# Editing an antibody Fv against ribosomal protein uL14

The starting design is an antibody Fv modelled against uL14, a large ribosomal subunit protein from Petrotoga mobilis. All structures and binding changes here come from computation, not laboratory measurement.

Target: MVQLESKIRVADNSGAKVLRVIKVLGGFHKSKGTVGDTVVCSVREAIPHTDLKKGQVVQAVIVRTKKEIRRKDGTYIRFDDNAAVLIDKNKLPLGTRVFGPVAREVREKGYAKIASLAKEVW

Starting design: VH: QVQLQESGPGLVAPSQSLSITCTVSGFSSKFDPNNWVRQPPGKGLEWLGMISFRGLTGYNSALKSRLSISKDNSKSQVFLKMNSLHTDDTARYYCARDNLTYIAYWGQGTTLTVSS VL: DIVLTQSPASLSASVGETVTITCRASGNLDYYLAWYQQKQGKSPQLLVYYTDLLYDGVPSRFSGSGSGTQYSLKINSLQPEDFGSYYCQHYENSIWTFGGGTKLEIK

A model of the two together, with the target as the first chain:
Amino acid sequence: MVQLESKIRVADNSGAKVLRVIKVLGGFHKSKGTVGDTVVCSVREAIPHTDLKKGQVVQAVIVRTKKEIRRKDGTYIRFDDNAAVLIDKNKLPLGTRVFGPVAREVREKGYAKIASLAKEVW
Amino acid sequence: QVQLQESGPGLVAPSQSLSITCTVSGFSSKFDPNNWVRQPPGKGLEWLGMISFRGLTGYNSALKSRLSISKDNSKSQVFLKMNSLHTDDTARYYCARDNLTYIAYWGQGTTLTVSS
Amino acid sequence: DIVLTQSPASLSASVGETVTITCRASGNLDYYLAWYQQKQGKSPQLLVYYTDLLYDGVPSRFSGSGSGTQYSLKINSLQPEDFGSYYCQHYENSIWTFGGGTKLEIK
Repeated sequence: MVQLESKIRVADNSGAKVLRVIKVLGGFHKSKGTVGDTVVCSVREAIPHTDLKKGQVVQAVIVRTKKEIRRKDGTYIRFDDNAAVLIDKNKLPLGTRVFGPVAREVREKGYAKIASLAKEVW
Repeated sequence: QVQLQESGPGLVAPSQSLSITCTVSGFSSKFDPNNWVRQPPGKGLEWLGMISFRGLTGYNSALKSRLSISKDNSKSQVFLKMNSLHTDDTARYYCARDNLTYIAYWGQGTTLTVSS
Repeated sequence: DIVLTQSPASLSASVGETVTITCRASGNLDYYLAWYQQKQGKSPQLLVYYTDLLYDGVPSRFSGSGSGTQYSLKINSLQPEDFGSYYCQHYENSIWTFGGGTKLEIK
């Protein structure tokens, strides 16, 4: 589970490395986000000489969480990290590659392109 | 600091075509899309269309048949073309760049007058 | 297409007063709403995005709120530089929509 002020790892090749969550979208006063949720973030770390800069505000989709995710069939899943993929205003990934597994909830919540770029969907 | 400069013809006759160029200078993320917005004298803002870095376009549905937006990334330029001009197209035309969130950077705008 | 209706269309207020401008949408915006200020003869400037996030350098006397189809911009303790026009704006699927605007005048 990811909440306000959380730092989250970037799982793409957009040029950002670490984000800080400043808003969780999709609900009144929503303070916590999970896989498939959209967050507004500031860039905390970026790869030098890229198009993204520290302090820049971006949108991202949470693709992995350490906190377990309860699924409708009663099973639970969790990942080794909290990670997100940067998106544009059309909800398409900014990068061309997604690193590591992506929760299936990402596809289910309308981010099919992000899921298609991942090697594994859990 | 990002700067946007519009240049256009100023005065055009009805039924002719408009071509406006926006030149982007200063720091600019290649991910930020470019937008065109117009404002008739004394009236509100009207979004015309956008083009993303990847060339994805979106247009105001009421104007789509008359609009074309293109770009030349090597010259840091974005182009607005509008056909079949009417006197109602008289307005100040802005180019504007969003910062991946909302429109944050605006040019000064260039005035187009459509008159015989 | 989403339609944004701002109210009031014009508003007179004195320096020091608190005012609220509203933006009503024809459908759910899911917090994708921004507010812009435009002073006479100037380009618009972003004030608030994602409903309630202040753009860099915007004074804290500005605040946004809302959800669903109802959104508001509140300006506490009006200053002389706050008079001008205000626009709400929504983004969805490569389409941007502006409200009709609210003109804020000195009383």

Numbering runs sequentially along each chain, without an antibody numbering scheme. Binder residues are marked VH or VL; unmarked residues belong to the target.

VL Y32, VL Y49 and VL Y50 rest on a mostly strand-borne target patch including L25, V40, V57 and Q59. CDR-H1 meets the loop carrying D51 and L52, while CDR-H3 and CDR-L3 converge on K89. Each trial is compared with the baseline, the best design so far.

## Trial 1: VL L33->D

What does replacing this CDR-L1 leucine with an acid do?

Result: The modelled interface improves greatly. Neither residue holds a steady target contact, so direct contacts do not explain the gain. The edit joins the baseline.

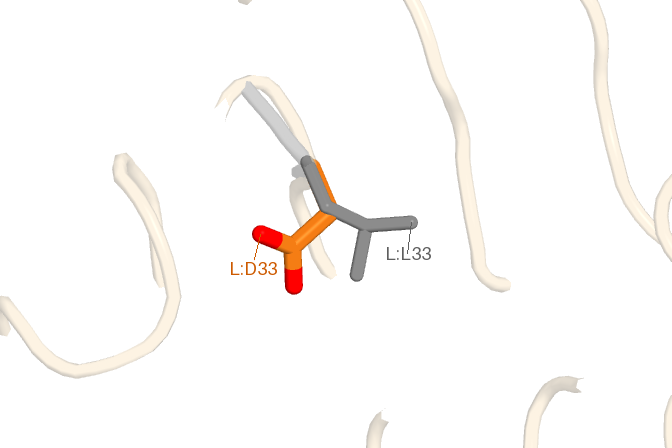
VL L33->D, with no target residue near enough to draw; close-ups show old side chains gray, new ones orange and target residues blue. Each close-up shows one of several predicted models, with close polar atoms joined by dashes; the text follows the consensus of the predictions, so the two can differ.

## Trial 2: VL Y32->L / VL Y91->H

What happens when tyrosines in CDR-L1 and CDR-L3 become smaller residues?

Result: Predicted binding is weaker. VL L32 loses the tyrosine's packing on L25, while VL H91 still lies against K89 but lacks the hydrogen bond to N90. Either loss could matter. The baseline stays.

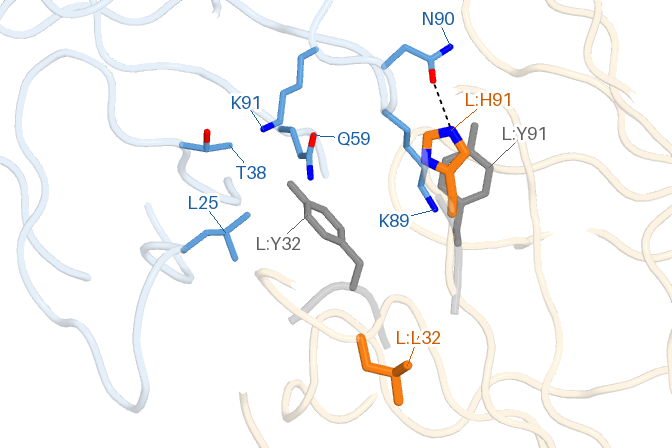
VL Y32->L / VL Y91->H with target L25, Q59, K89 and N90.

## Trial 3: VL Y50->S

How does serine compare with tyrosine in CDR-L2?

Result: The variant is a far poorer predicted binder and cannot be placed reliably. VL Y50 covers K23, L25, V40 and Q59 and hydrogen-bonds to Q59. Serine keeps a hydroxyl but probably cannot span that surface. The baseline stays.

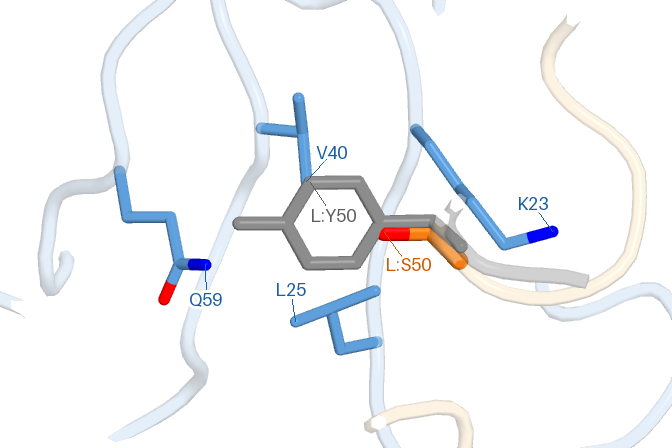
VL Y50->S with target K23, L25, V40 and Q59.

## Trial 4: VL Y50->E / VL L53->D

What do two acids do in CDR-L2?

Result: The modelled interface deteriorates sharply, leaving no trustworthy pose. Both original residues touch K23. Acids might pair with that lysine, but they give up nonpolar surface, including the ring over L25 and V40. Neither edit is kept.

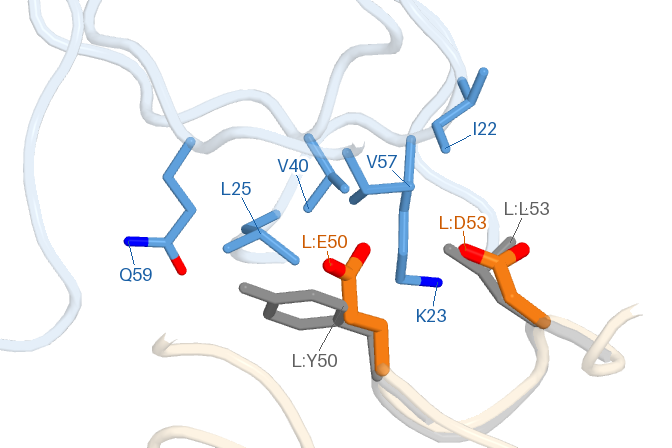
VL Y50->E / VL L53->D laid onto the baseline pose, with target K23, L25, V40 and Q59.

## Trial 5: VH N99->H / VL Y32->L

How does a CDR-H3 histidine combine with leucine in CDR-L1?

Result: The pair is predicted to be strongly deleterious. VH N99 only grazes V57, whereas histidine presses against Q56 and hydrogen-bonds to the V57 backbone. VL L32 again loses L25. Despite the new contacts, the pair is dropped.

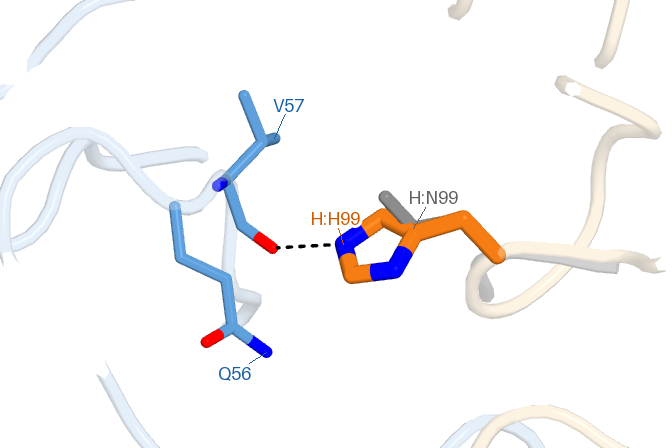
VH N99->H with target Q56 and V57.

## Trial 6: VL Y31->H / VL D52->W

What follows from histidine in CDR-L1 and tryptophan in CDR-L2?

Result: Predicted binding is much weaker, and the pose becomes uncertain. VL Y31 lies against G26, and VL D52 forms a salt bridge with K23 that bulky, neutral tryptophan cannot make. The two effects cannot be separated, and the baseline stays.

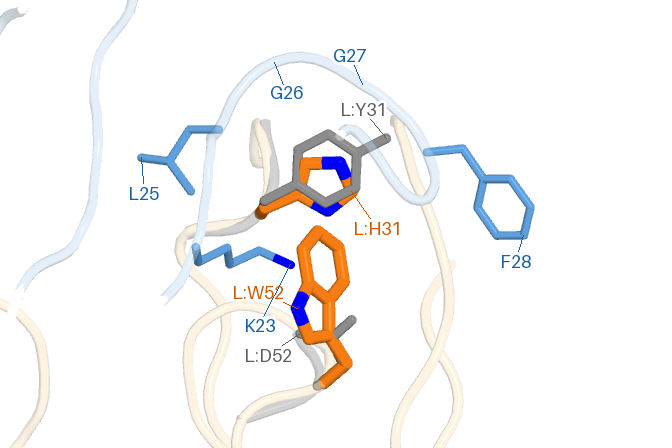
VL Y31->H / VL D52->W laid onto the baseline pose, with target K23, G26 and G27.

## Trial 7: VL Y32->L

What does this CDR-L1 edit do alone?

Result: It gives a poorer predicted binder and is dropped. Leucine is hydrophobic too, but apparently lacks the ring's reach to L25. The decline is smaller than in trial 5, suggesting that VH N99->H adds a cost there.

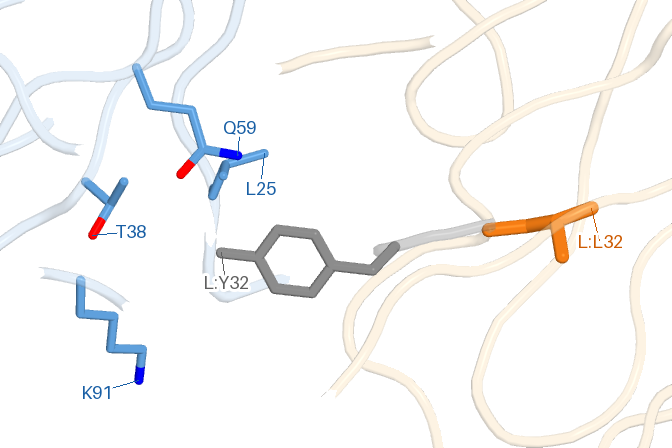
VL Y32->L with target L25, T38, Q59 and K91.

## Trial 8: VH P33->I / VL Y91->L

How do branched hydrophobic residues fare in CDR-H1 and CDR-L3?

Result: The modelled interface deteriorates. VH I33 reaches K89, which proline does not, but VL L91 loses the tyrosine's contacts with K89 and N90. Other contacts also shift, blurring the cause. The baseline stays.

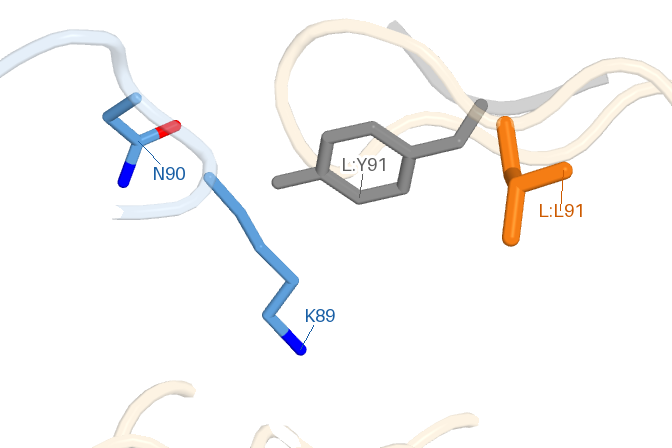
VL Y91->L with target K89 and N90.

## Trial 9: VL Y50->F / VL L53->Y

What if the CDR-L2 tyrosine loses its hydroxyl while a nearby leucine becomes aromatic?

Result: The variant is a much poorer predicted binder, without a dependable pose. Phenylalanine lacks the hydroxyl available to Q59, and VL Y53 may crowd the space beside K23. Either could be responsible. The baseline stays.

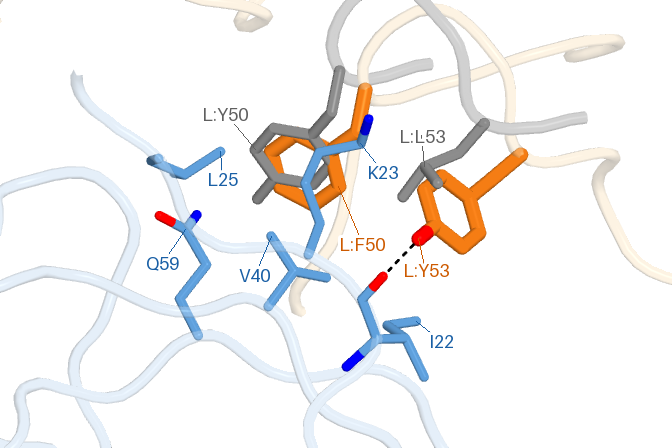
VL Y50->F / VL L53->Y with target I22, K23, V40 and Q59.

## Trial 10: VH G55->D / VH G58->S

What happens when two CDR-H2 glycines gain side chains?

Result: The pair is predicted to be beneficial and enters the baseline. Neither position steadily touches the target, before or after. Elsewhere, the VH K30 backbone bonds to D51 and VH Y102 meets K89, while VH D98 loses its K89 salt bridge. Replacing flexible glycines may steady the loop, though that is conjecture.

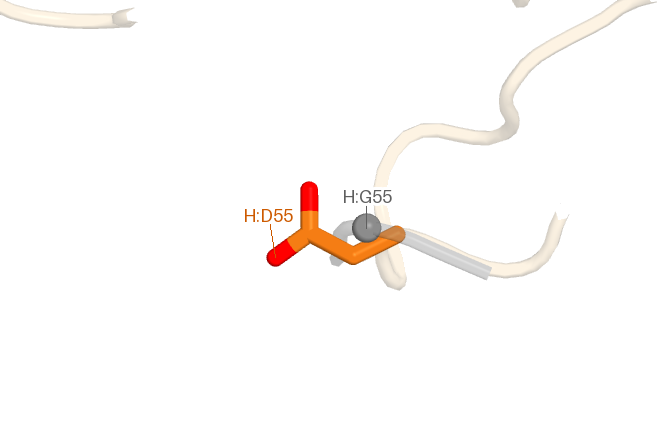
VH G55->D, with the old binder laid onto the new pose and no target residue near enough to draw.

## Trial 11: VL L29->I / VL W96->D

How does isoleucine in CDR-L1 combine with an acid in CDR-L3?

Result: Predicted binding is stronger, and both edits carry forward. VL W96 packs against K89; aspartate forms a salt bridge instead, and VH D98 regains its own. Charge pairing plausibly explains the gain, but VL position 29, which has no steady contact either way, could contribute indirectly.

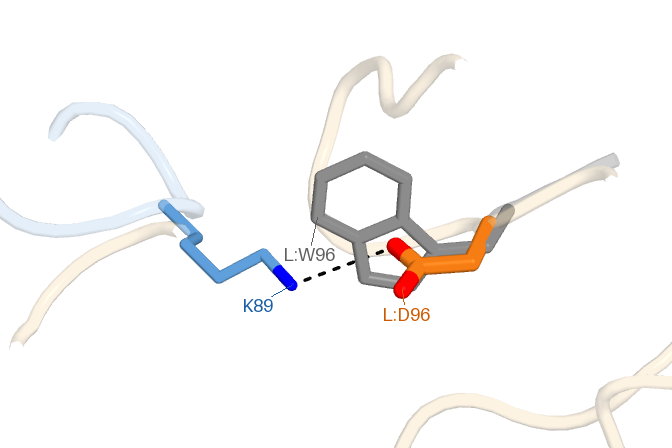
VL W96->D with target K89.

## Trial 12: VL Y91->H

What does this CDR-L3 histidine do alone?

Result: The edit is predicted to be deleterious. In this baseline, VL Y91 hydrogen-bonds to Q59 and leans on K89. Histidine loses that bond and only brushes K89, suggesting it is too short to link the two. Tyrosine stays.

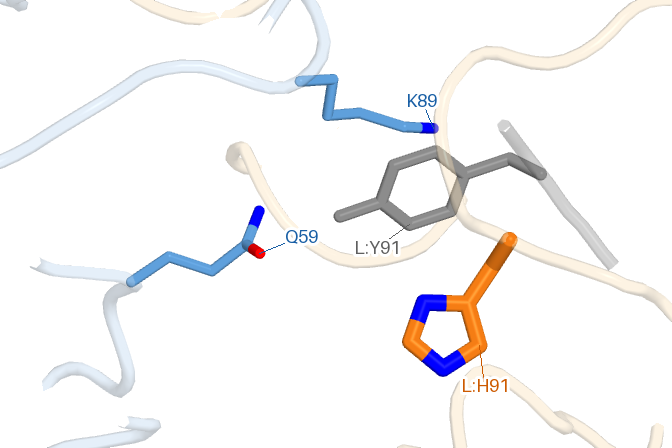
VL Y91->H with target Q59 and K89.

## Trial 13: VL Y32->L / VL Y91->H

How does this pair behave in the current baseline?

Result: Once more, the modelled interface deteriorates. Both tyrosines now hydrogen-bond to Q59, and both bonds vanish, along with VL Y32's packing on L25 and Q59. VL H91 touches K89 and bonds to N90, and VL D33 gains a K89 salt bridge, apparently without compensating. The baseline stays.

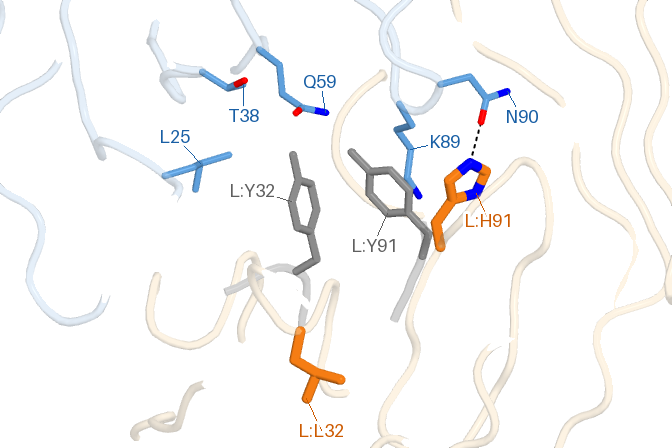
VL Y32->L / VL Y91->H with target L25, Q59, K89 and N90.

## Trial 14: VH N34->D / VL Y91->H

What if a CDR-H1 acid accompanies the CDR-L3 histidine?

Result: This is a poorer predicted binder, and it is dropped. VH position 34 has no steady contact with either side chain. VL H91 loses Q59 and scarcely meets K89, as in trial 12, which could account for the outcome.

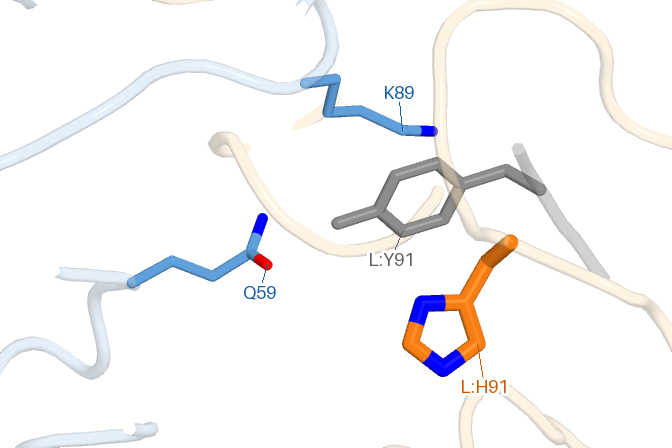
VL Y91->H with target Q59 and K89.

## Trial 15: VH S29->G

What does removing this CDR-H1 side chain do?

Result: The edit is predicted to be neutral. Serine hydrogen-bonds to the D51 backbone, while glycine only skims that residue, so the bond appears to contribute little. The baseline keeps serine.

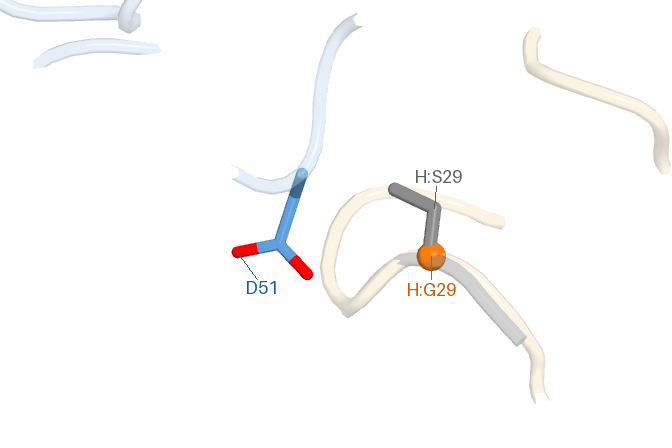
VH S29->G with target D51.

## Trial 16: VH P33->S / VL Y91->H

How does a CDR-H1 serine pair with the CDR-L3 histidine?

Result: Predicted binding is weaker. VH S33 loses proline's faint contact with K89. VL H91 bonds to K89 through its own backbone but again misses Q59, the likelier cost given trial 12. Neither edit is kept.

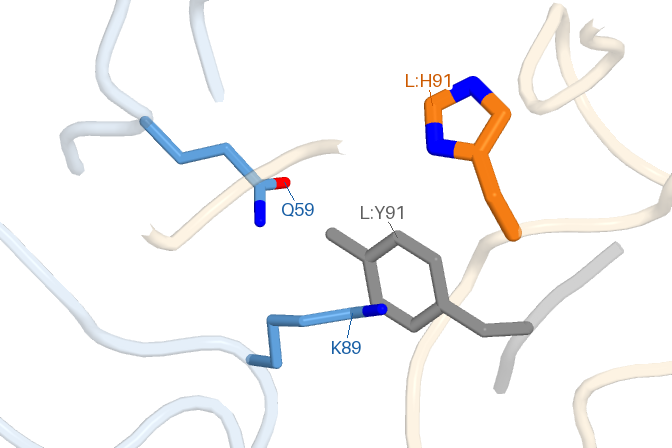
VL Y91->H with target Q59 and K89.

## Trial 17: VL S94->F

How does an aromatic ring compare with serine in CDR-L3?

Result: The modelled interface deteriorates. VL S94 hydrogen-bonds to the K89 backbone and to both backbone and side chain of N90. Phenylalanine merely rests against N90, probably a poor exchange at this polar loop. Serine stays.

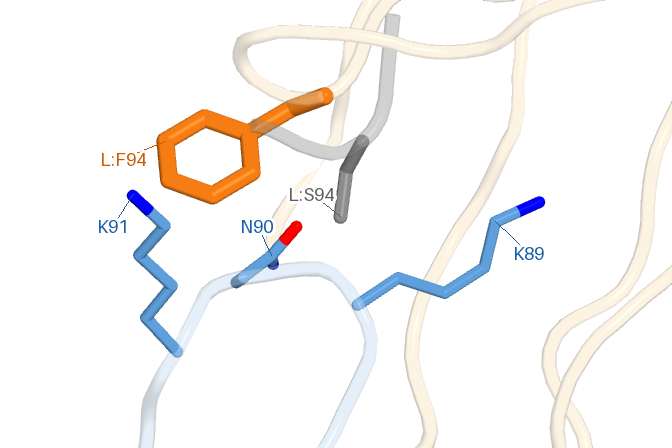
VL S94->F with target K89, N90 and K91.

## The final design

The best design comes from trial 11 and is a far better predicted binder than the start, with a confidently modelled interface. It carries VH G55->D / VH G58->S / VL L29->I / VL L33->D / VL W96->D.

Final design: VH: QVQLQESGPGLVAPSQSLSITCTVSGFSSKFDPNNWVRQPPGKGLEWLGMISFRDLTSYNSALKSRLSISKDNSKSQVFLKMNSLHTDDTARYYCARDNLTYIAYWGQGTTLTVSS VL: DIVLTQSPASLSASVGETVTITCRASGNIDYYDAWYQQKQGKSPQLLVYYTDLLYDGVPSRFSGSGSGTQYSLKINSLQPEDFGSYYCQHYENSIDTFGGGTKLEIK

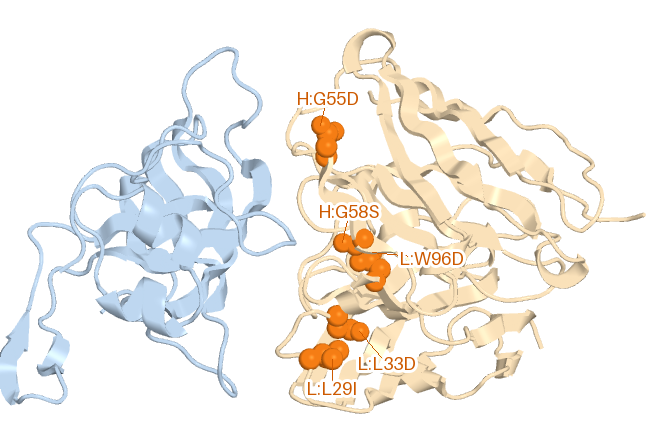
The whole final complex, with the target pale blue, the binder pale orange and side chains that differ from the start as orange spheres.

## What this target wants from a binder

The predictions favor tyrosines around Q59: VL Y50 over V40 and V57, VL Y32 against L25, and VL Y91 linking Q59 to K89. Every variant replacing one of them has weaker predicted binding, most severely at VL position 50.

Near target lysines, the favored design places acids: VL D96 and VH D98 at K89, and VL D52 at K23, although none is tested alone. The K89 and N90 loop appears to prefer a small hydrogen-bonding residue at VL position 94. VH F31 and VH L100 provide nonpolar packing around L52, but remain untested.

Positions without steady contacts also matter to the predictions, which favor VL D33 and the VH D55 / VH S58 pair for unclear reasons. They argue against shrinking the three tyrosines, adding bulk at VL position 94, or assuming that a new contact makes a better design.